The target was the homoprotocatechuate degradation regulator HpaR from Sphingomonadaceae, or a portion of it: MAKAKTGMTRYSESLAGTLLAAREAVMAPIRPILREANVTEQQWRVLRVLADVEELDASSIAKEALLYAPTVTRILRELVDRQWVVRRIDPNDGRRSVISISDEGQRLVQGTATHTLPMLSAYADVFGEQRLRDFIAEARALAKALERFAPDR

The starting design was a 71-residue minibinder: MKPSKKKKKEEYEDLAKFMARILAKRAKKNPGNPKAKREAIRAMKSFIKLLKAAGVSPEAIEFLENFLKKI

Predicted starting complex, target first:
């Protein structure tokens, strides 16, 4: 193992660098598929979250999509403009909005998933299906152990 | 119920055809942009390596390699 001039572990081998590299390796083959669908990765994360539920408020979307609140506000405006989501203001609280995926947005998610799901299956075939499940479980456990120290989104 | 080997093979062949189409489309859509063509070729080569490592059938790999020669 090569050691950096600073005496620290090389950034690419650090915890943060390793997680970033793994995420990049997973997402790089997916990006052309998303580009063909005319969605950004952040838009895709929001649509994926909304596709599995009837509706959510913006704070719940931020939490589930792993995005900061200002980013979610911008993404939702973009998705409403493209008619992929519908925003409704809570009649009892004018500051609260609820968001649901539209039929068109649902069709986009399903059509795009036709290609992303086999890509993910290829990852499991390369890395090992059980090995990948174990990695995911440990990564989720790490995130859970640290979540109480994380700032609000 | 997990998909059979035959159904997974079909899914990978369909993915291969889809990826060939979208990467070739990107390579050709911007003829004055050689960077876009180079990026599409690199992406196709990386995808072929991934499918080989995943154990995809030789027929799907040959399709992609022949398609790569045409762009």
């Amino acid at each position: 193992m090569a050691k950096a001039k600073t005496g620290m572990t090389r950034y690419s081998e650090s915890l943060a660098g390793t997680l970033l590299a793994a995420r990049e390796a997973v997402m790089a083959p997916i990006r052309p598929i998303l580009r063909e669908a005319n969605v950004t990765e952040q838009q895709w994360r929001v649509l994926r979250v909304l596709a599995d539920v009837e509706e959510l408020d913006a704070s719940s979307i931020a939490k589930e999509a792993l995005l900061y609140a200002p980013t979610v506000t911008r993404i939702l405006r973009e998705l409403v403009d493209r008619q992929w989501v519908v925003r409704r203001i809570d009649p009892n609280d004018g500051r609260r909005s609820v968001i649901s995926i539209s039929d068109e947005g649902q069709r986009l998610v399903q059509g795009t998933a036709t290609h992303t799901l086999p890509m993910l299956s290829a990852y499991a075939d390369v890395f090992g299906e059980q090995r990948l499940r174990d990695f995911i479980a440990e990564a989720r456990a790490l995130a859970k152990a640290l979540e109480r120290f994380a700032p609000d989104r | 119920m997990k998909p059979s080997k035959k159904k997974k093979k079909e899914e990978y062949e369909d993915l291969a055809k889809f990826m060939a189409r979208i990467l070739a489309k990107r390579a050709k859509k911007n003829p004055g942009n050689p960077k876009a063509k180079r990026e599409a070729i690199r992406a196709m080569k990386s995808f072929i390596k991934l499918l080989k490592a995943a154990g995809v059938s030789p027929e799907a790999i040959e399709f992609l390699e022949n398609f790569l020669k045409k762009i």

The site comprised two helical stretches of the target, one around Pro29 to Glu36 and the other from His115 onward. Nonpolar residues such as Pro32, Ile33, Pro118, Met119 and Ala122 were bordered by the charged Arg35, Glu36 and Asp125. The binder's first helix covered this surface with Tyr12, Leu15, Phe18, Met19, Ile22 and Leu23, while its Lys8 and Lys25 formed salt bridges to target Asp125 and Glu36, respectively. From the binder's second helix, Phe47, Leu50, Ala53 and Ala54 lay along target Met119, Ala122, Tyr123 and Val126.

All structures and outcomes described here were computed, and none was measured. Every substitution was in the binder, and each mutant was built from and compared with the running best, initially the starting design.

The mutant combining M19I, S46Q and L50I was disfavored by the calculation. In the first helix, Met19 had reached target Pro32, Ile33 and Met119, whereas the shorter, branched Ile19 kept only Ile33; binder Leu23 also lost Pro32. In the second helix, Gln46 met target Pro29, where serine had made no steady contact, and Ile50 exchanged Ala122 for Pro29 while retaining Tyr123. Thinner packing around position 19 may have outweighed these new contacts.

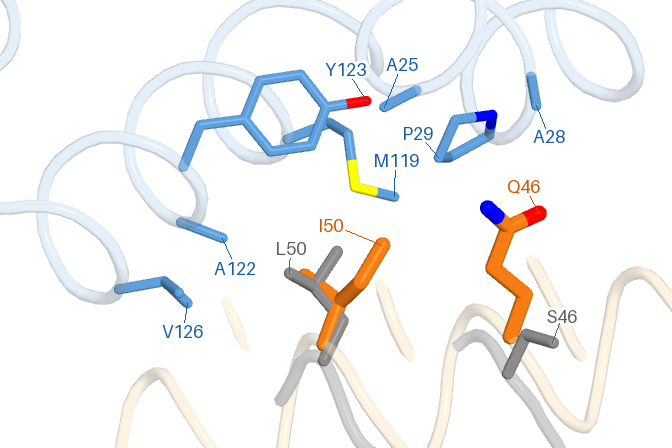
L50I and S46Q near target Pro29, Ala122 and Tyr123, with old side chains in gray, new ones in orange and target residues in blue. Here and below, any dashes link polar atoms that lie close in one sampled model; a bond that most other predictions lack is treated as absent in the text.

With K8R, R26E and L50V, the modelled interface deteriorated sharply. The contacts explained this poorly. Arg8 preserved the salt bridge to target Asp125, Glu26 turned a like-charge encounter with target Arg35 into a salt bridge, and binder Ile22 gained Ile33. Val50 still touched target Ala122 and Tyr123, although binder Ala54 lost Ala122. The smaller valine may have filled its space less well, but its effect was not isolated.

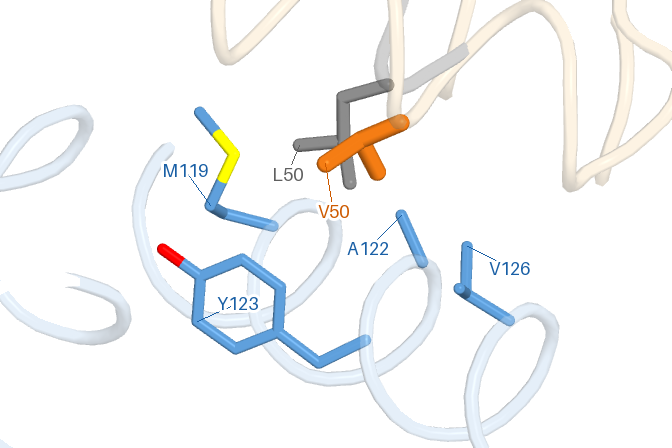
L50V beside target Met119, Ala122, Tyr123 and Val126.

L15F, L50S and L51M together were strongly disfavored. The mutant could not be placed reliably on the target, so its contacts were unknown. Leu15 had fitted against target His115, Pro118 and Met119, where a phenyl ring might have been too bulky, and serine removed most of the nonpolar surface that Leu50 had offered Ala122 and Tyr123. Leu51 had only grazed target Ala122.

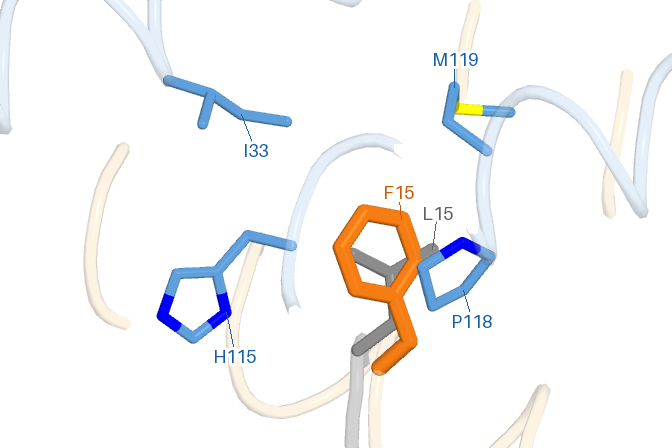
L15F among target Ile33, His115, Pro118 and Met119.

A large deterioration of the modelled interface followed L15E and F18T. No dependable binding geometry emerged. Glutamate put a charge where Leu15 had covered a mostly nonpolar patch, and threonine was far smaller than the Phe18 ring that had spanned target Ile33, Glu36 and His115. Either change could plausibly have undermined the packing around His115.

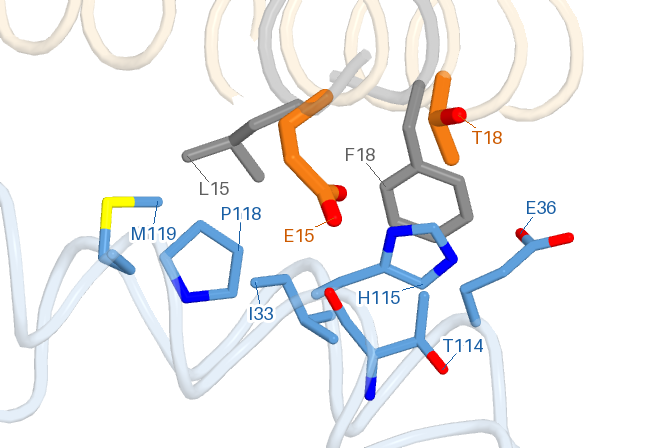
L15E and F18T, laid onto the earlier design's pose, near target Ile33, Glu36, His115, Pro118 and Met119.

The calculation disfavored the mutant carrying K8L, R26T and A53E. Leu8 could not replace the lysine's salt bridge to target Asp125 and made no steady contact. Thr26 removed the positive charge near target Arg35 but gave up most of the packing there. Glu53 stayed against target Val126, presenting an acidic side chain to a nonpolar one. Both the lost ion pair and this mismatch were possible costs.

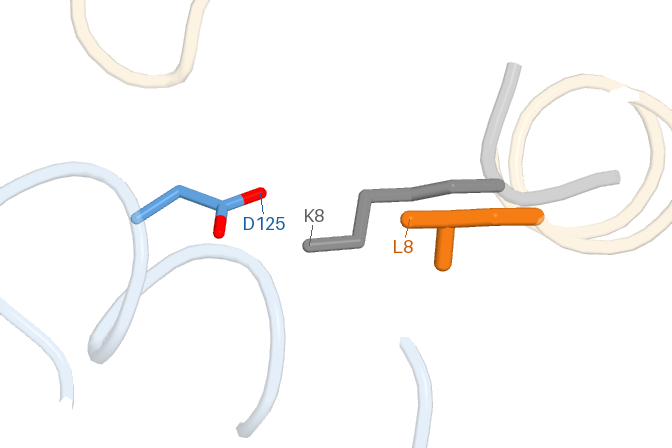
K8L opposite target Asp125.

When Y12N was paired with L15M, the modelled interface deteriorated markedly. The prediction did not settle on a trustworthy complex. Tyr12 had rested on target Pro118, Ser121 and Ala122, and had hydrogen-bonded to Asp125 and to the backbone of Ser121 and Ala122. Asparagine was probably too short to do both jobs. Methionine kept position 15 nonpolar but altered its shape and flexibility.

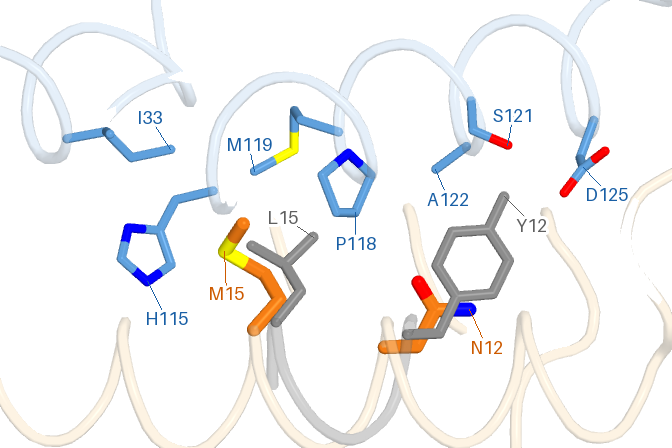
Y12N and L15M near target His115, Pro118, Met119, Ser121, Ala122 and Asp125.

The mutant with L50F and A53V was heavily disfavored. Phe50 added target Val126 to the existing contacts with Ala122 and Tyr123, and Val53 remained on Val126. Elsewhere, however, binder Tyr12 lost its packing on Ser121, Leu23 lost Pro32 and Ala54 lost Ala122. This pattern suggested that extra bulk on the second helix had shifted the binder, loosening contacts on both helices.

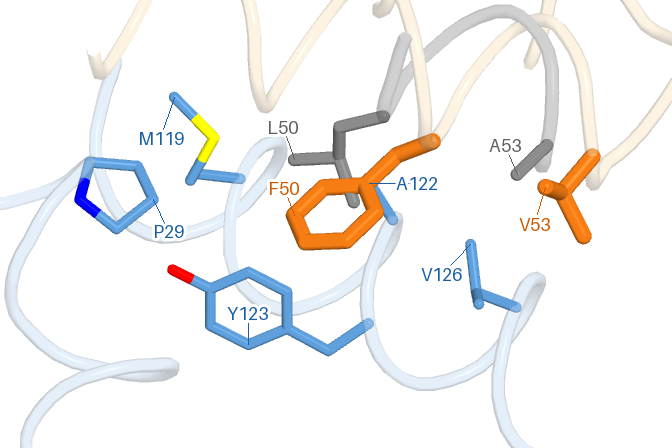
L50F and A53V against target Ala122, Tyr123 and Val126.

F18H combined with L50F also caused a steep deterioration in the modelled interface. Here the binder's position was too uncertain for contacts to be assigned. Histidine was a smaller, more polar ring than Phe18 and presumably a poorer partner for target Ile33, while Phe50 again enlarged the side chain facing Ala122 and Tyr123. Its presence in both mutants cast suspicion on L50F without proving it responsible.

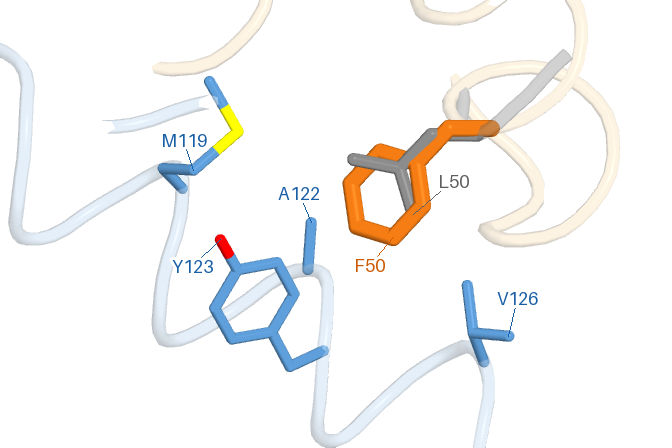
L50F facing target Met119, Ala122, Tyr123 and Val126.

The calculation strongly disfavored L23E, R26G and A53D as a set. Leu23 had packed against target Pro32, which Glu23 only brushed. Gly26 gave up the contact with target Arg35 and introduced a residue that tends to destabilize helices. Asp53 still met target Val126, but placed a carboxylate beside it. Each change plausibly weakened an edge of the interface.

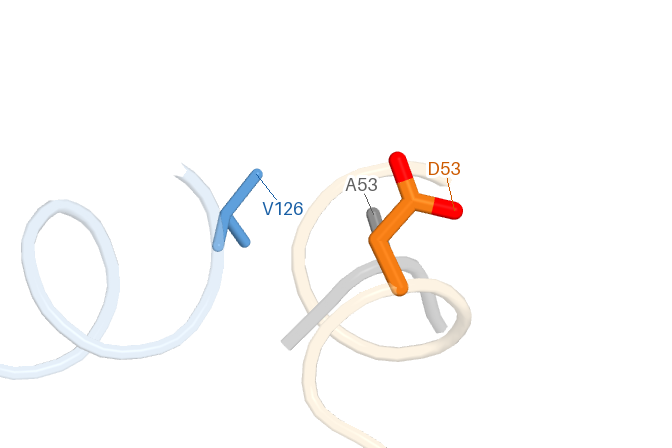
A53D next to target Val126.

With A36V, S46Q and L50I, the modelled interface improved, and this mutant became the running best. Binder position 36, in the second helix, made no steady target contact as alanine or valine. As before, Gln46 reached target Pro29, and Ile50 lay on Pro29 and Tyr123 instead of Ala122 and Tyr123. The same pair had been disfavored alongside M19I, which suggested that the added Pro29 packing was useful when Met19 was retained. An indirect contribution from Val36 could not be excluded.

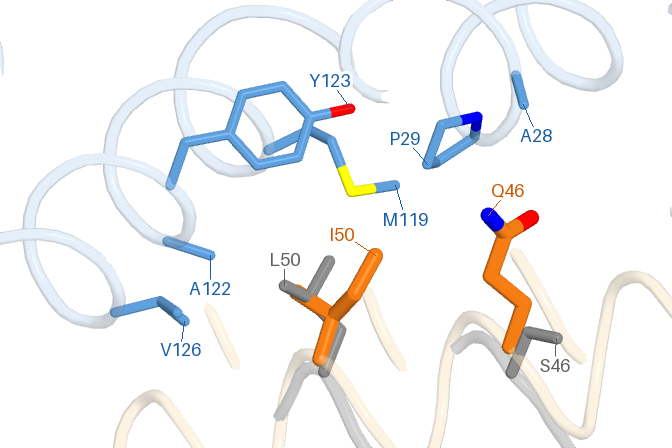
L50I and S46Q beside target Pro29, Ala122 and Tyr123.

L15V, I22L and K25R, added to this new background, were disfavored by a wide margin. Although all were chemically conservative, no reliable complex was obtained. Valine shortened the side chain that had met target His115, Pro118 and Met119, leucine moved the branch point of the residue on Pro32 and Glu36, and arginine reshaped the salt-bridge partner of Glu36. Preserving chemical class was evidently not enough, perhaps because the fit depended on shape.

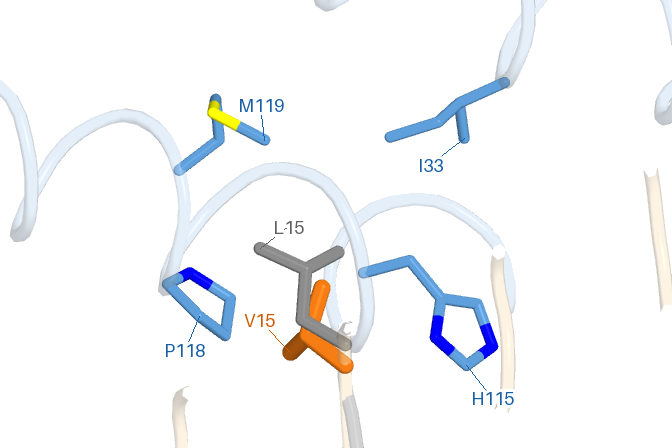
L15V near target Ile33, His115, Pro118 and Met119.

The modelled interface deteriorated greatly on introduction of R21I and I22T. Arg21 had only skimmed target Glu36, and Ile21 made no steady contact. Thr22 kept Glu36 but lost the packing that Ile22 had made on target Pro32. A smaller, more polar side chain probably covered the proline ring less well, and removing a positive charge near Glu36 may have added to the cost.

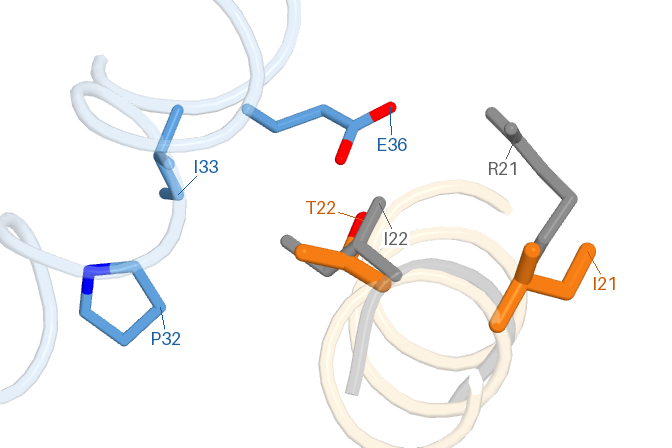
I22T and R21I near target Pro32, Ile33 and Glu36.

The mutant bearing E11N and A24V was favored by the calculation and took over as the running best. Asn11 rested on target Pro118, as Glu11 had, and position 24 made no steady target contact before or after. A new salt bridge appeared between Lys2, in the binder's N-terminal loop, and target Glu129. Removing a negative charge may have suited the acidic region around Asp125 and Glu129, but the contacts did not show which substitution was responsible.

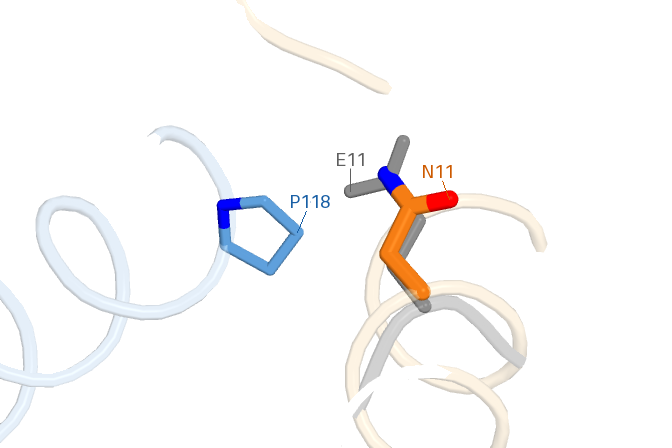
E11N against target Pro118.

M19I with F47L made the modelled interface deteriorate. In the running best, Met19 touched target Ile33 and Met119, and Ile19 again retained only Ile33. Leu47, in the second helix, still contacted target Met119 but offered less surface than the phenylalanine ring. Both substitutions thus appeared to reduce coverage of the same target methionine.

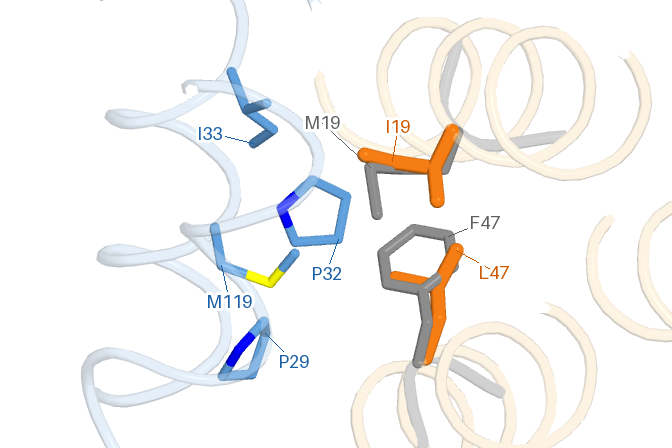
M19I and F47L around target Pro32, Ile33 and Met119.

The combination of L15V, M19I and I22L was strongly disfavored. Its placement on the target was unresolved. These positions lay on successive turns of the first helix and had jointly covered target His115, Pro118, Met119, Ile33, Pro32 and Glu36. L15V and I22L had also appeared together in an earlier mutant with no reliable placement, so M19I was not needed to account for the result.

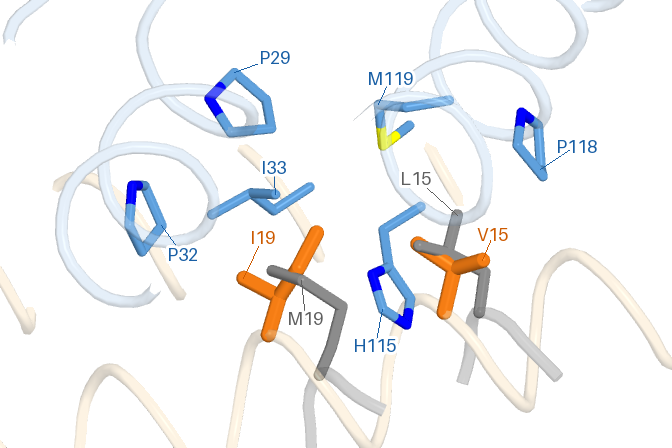
L15V and M19I near target Pro32, Ile33, His115, Pro118 and Met119.

For E13D, M19I and R42E, the modelled interface deteriorated. Binder positions 13 and 42 made no steady target contact in either form, while Ile19 once more held target Ile33 and lost Met119. That loss was the most direct explanation, although the charge reversal at position 42 or the lower helix propensity of aspartate could have acted indirectly.

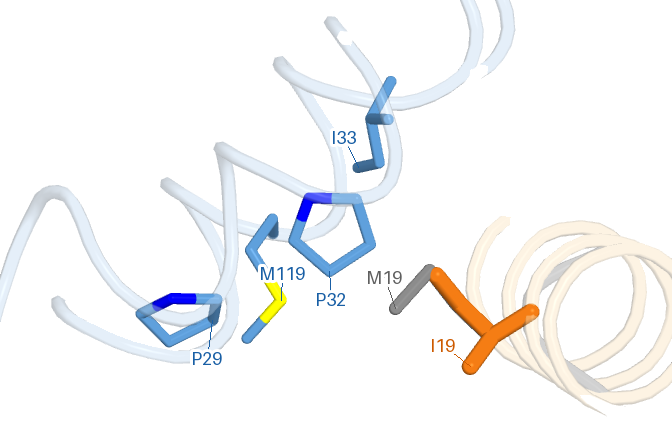
M19I beside target Pro32, Ile33 and Met119.

The best design overall carried A36V, S46Q and L50I together with E11N and A24V. It was favored over the starting design, and its interface was predicted with confidence.

Its sequence was: MKPSKKKKKENYEDLAKFMARILVKRAKKNPGNPKVKREAIRAMKQFIKILKAAGVSPEAIEFLENFLKKI

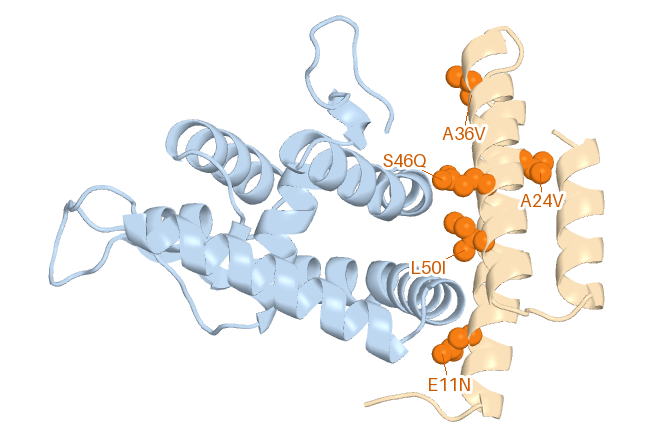
The final complex, with the target in pale blue, the binder in pale orange and side chains that differ from the start as orange spheres.

For this target, the predictions favored a closely fitted nonpolar face on the binder's first helix, though substitutions were always tested in groups and individual roles remained inferences. Position 12 called for a tyrosine able both to pack on target Pro118 and to hydrogen-bond to Asp125 and the nearby backbone. Leucine suited position 15, against His115, Pro118 and Met119; every mutant that replaced it lacked a reliable placement. Phenylalanine at 18 covered Ile33 and His115, a long, flexible methionine at 19 linked Ile33 with Met119, and Ile22 and Leu23 covered Pro32.

On the second helix, the predictions favored Gln46 with Ile50 to reach target Pro29, Phe47 on Met119, and small alanines at 53 and 54 against Val126 and Ala122. At the rim, the preferred design set lysines at 2, 8 and 25 opposite target Glu129, Asp125 and Glu36, respectively, and a neutral asparagine at 11. Arg26 remained despite its proximity to target Arg35, since no mutant replacing it was favored. The changes to avoid, by these calculations, were smaller or more polar residues in the central packing, isoleucine at 19, phenylalanine, valine or serine at 50, and larger or acidic residues at 53.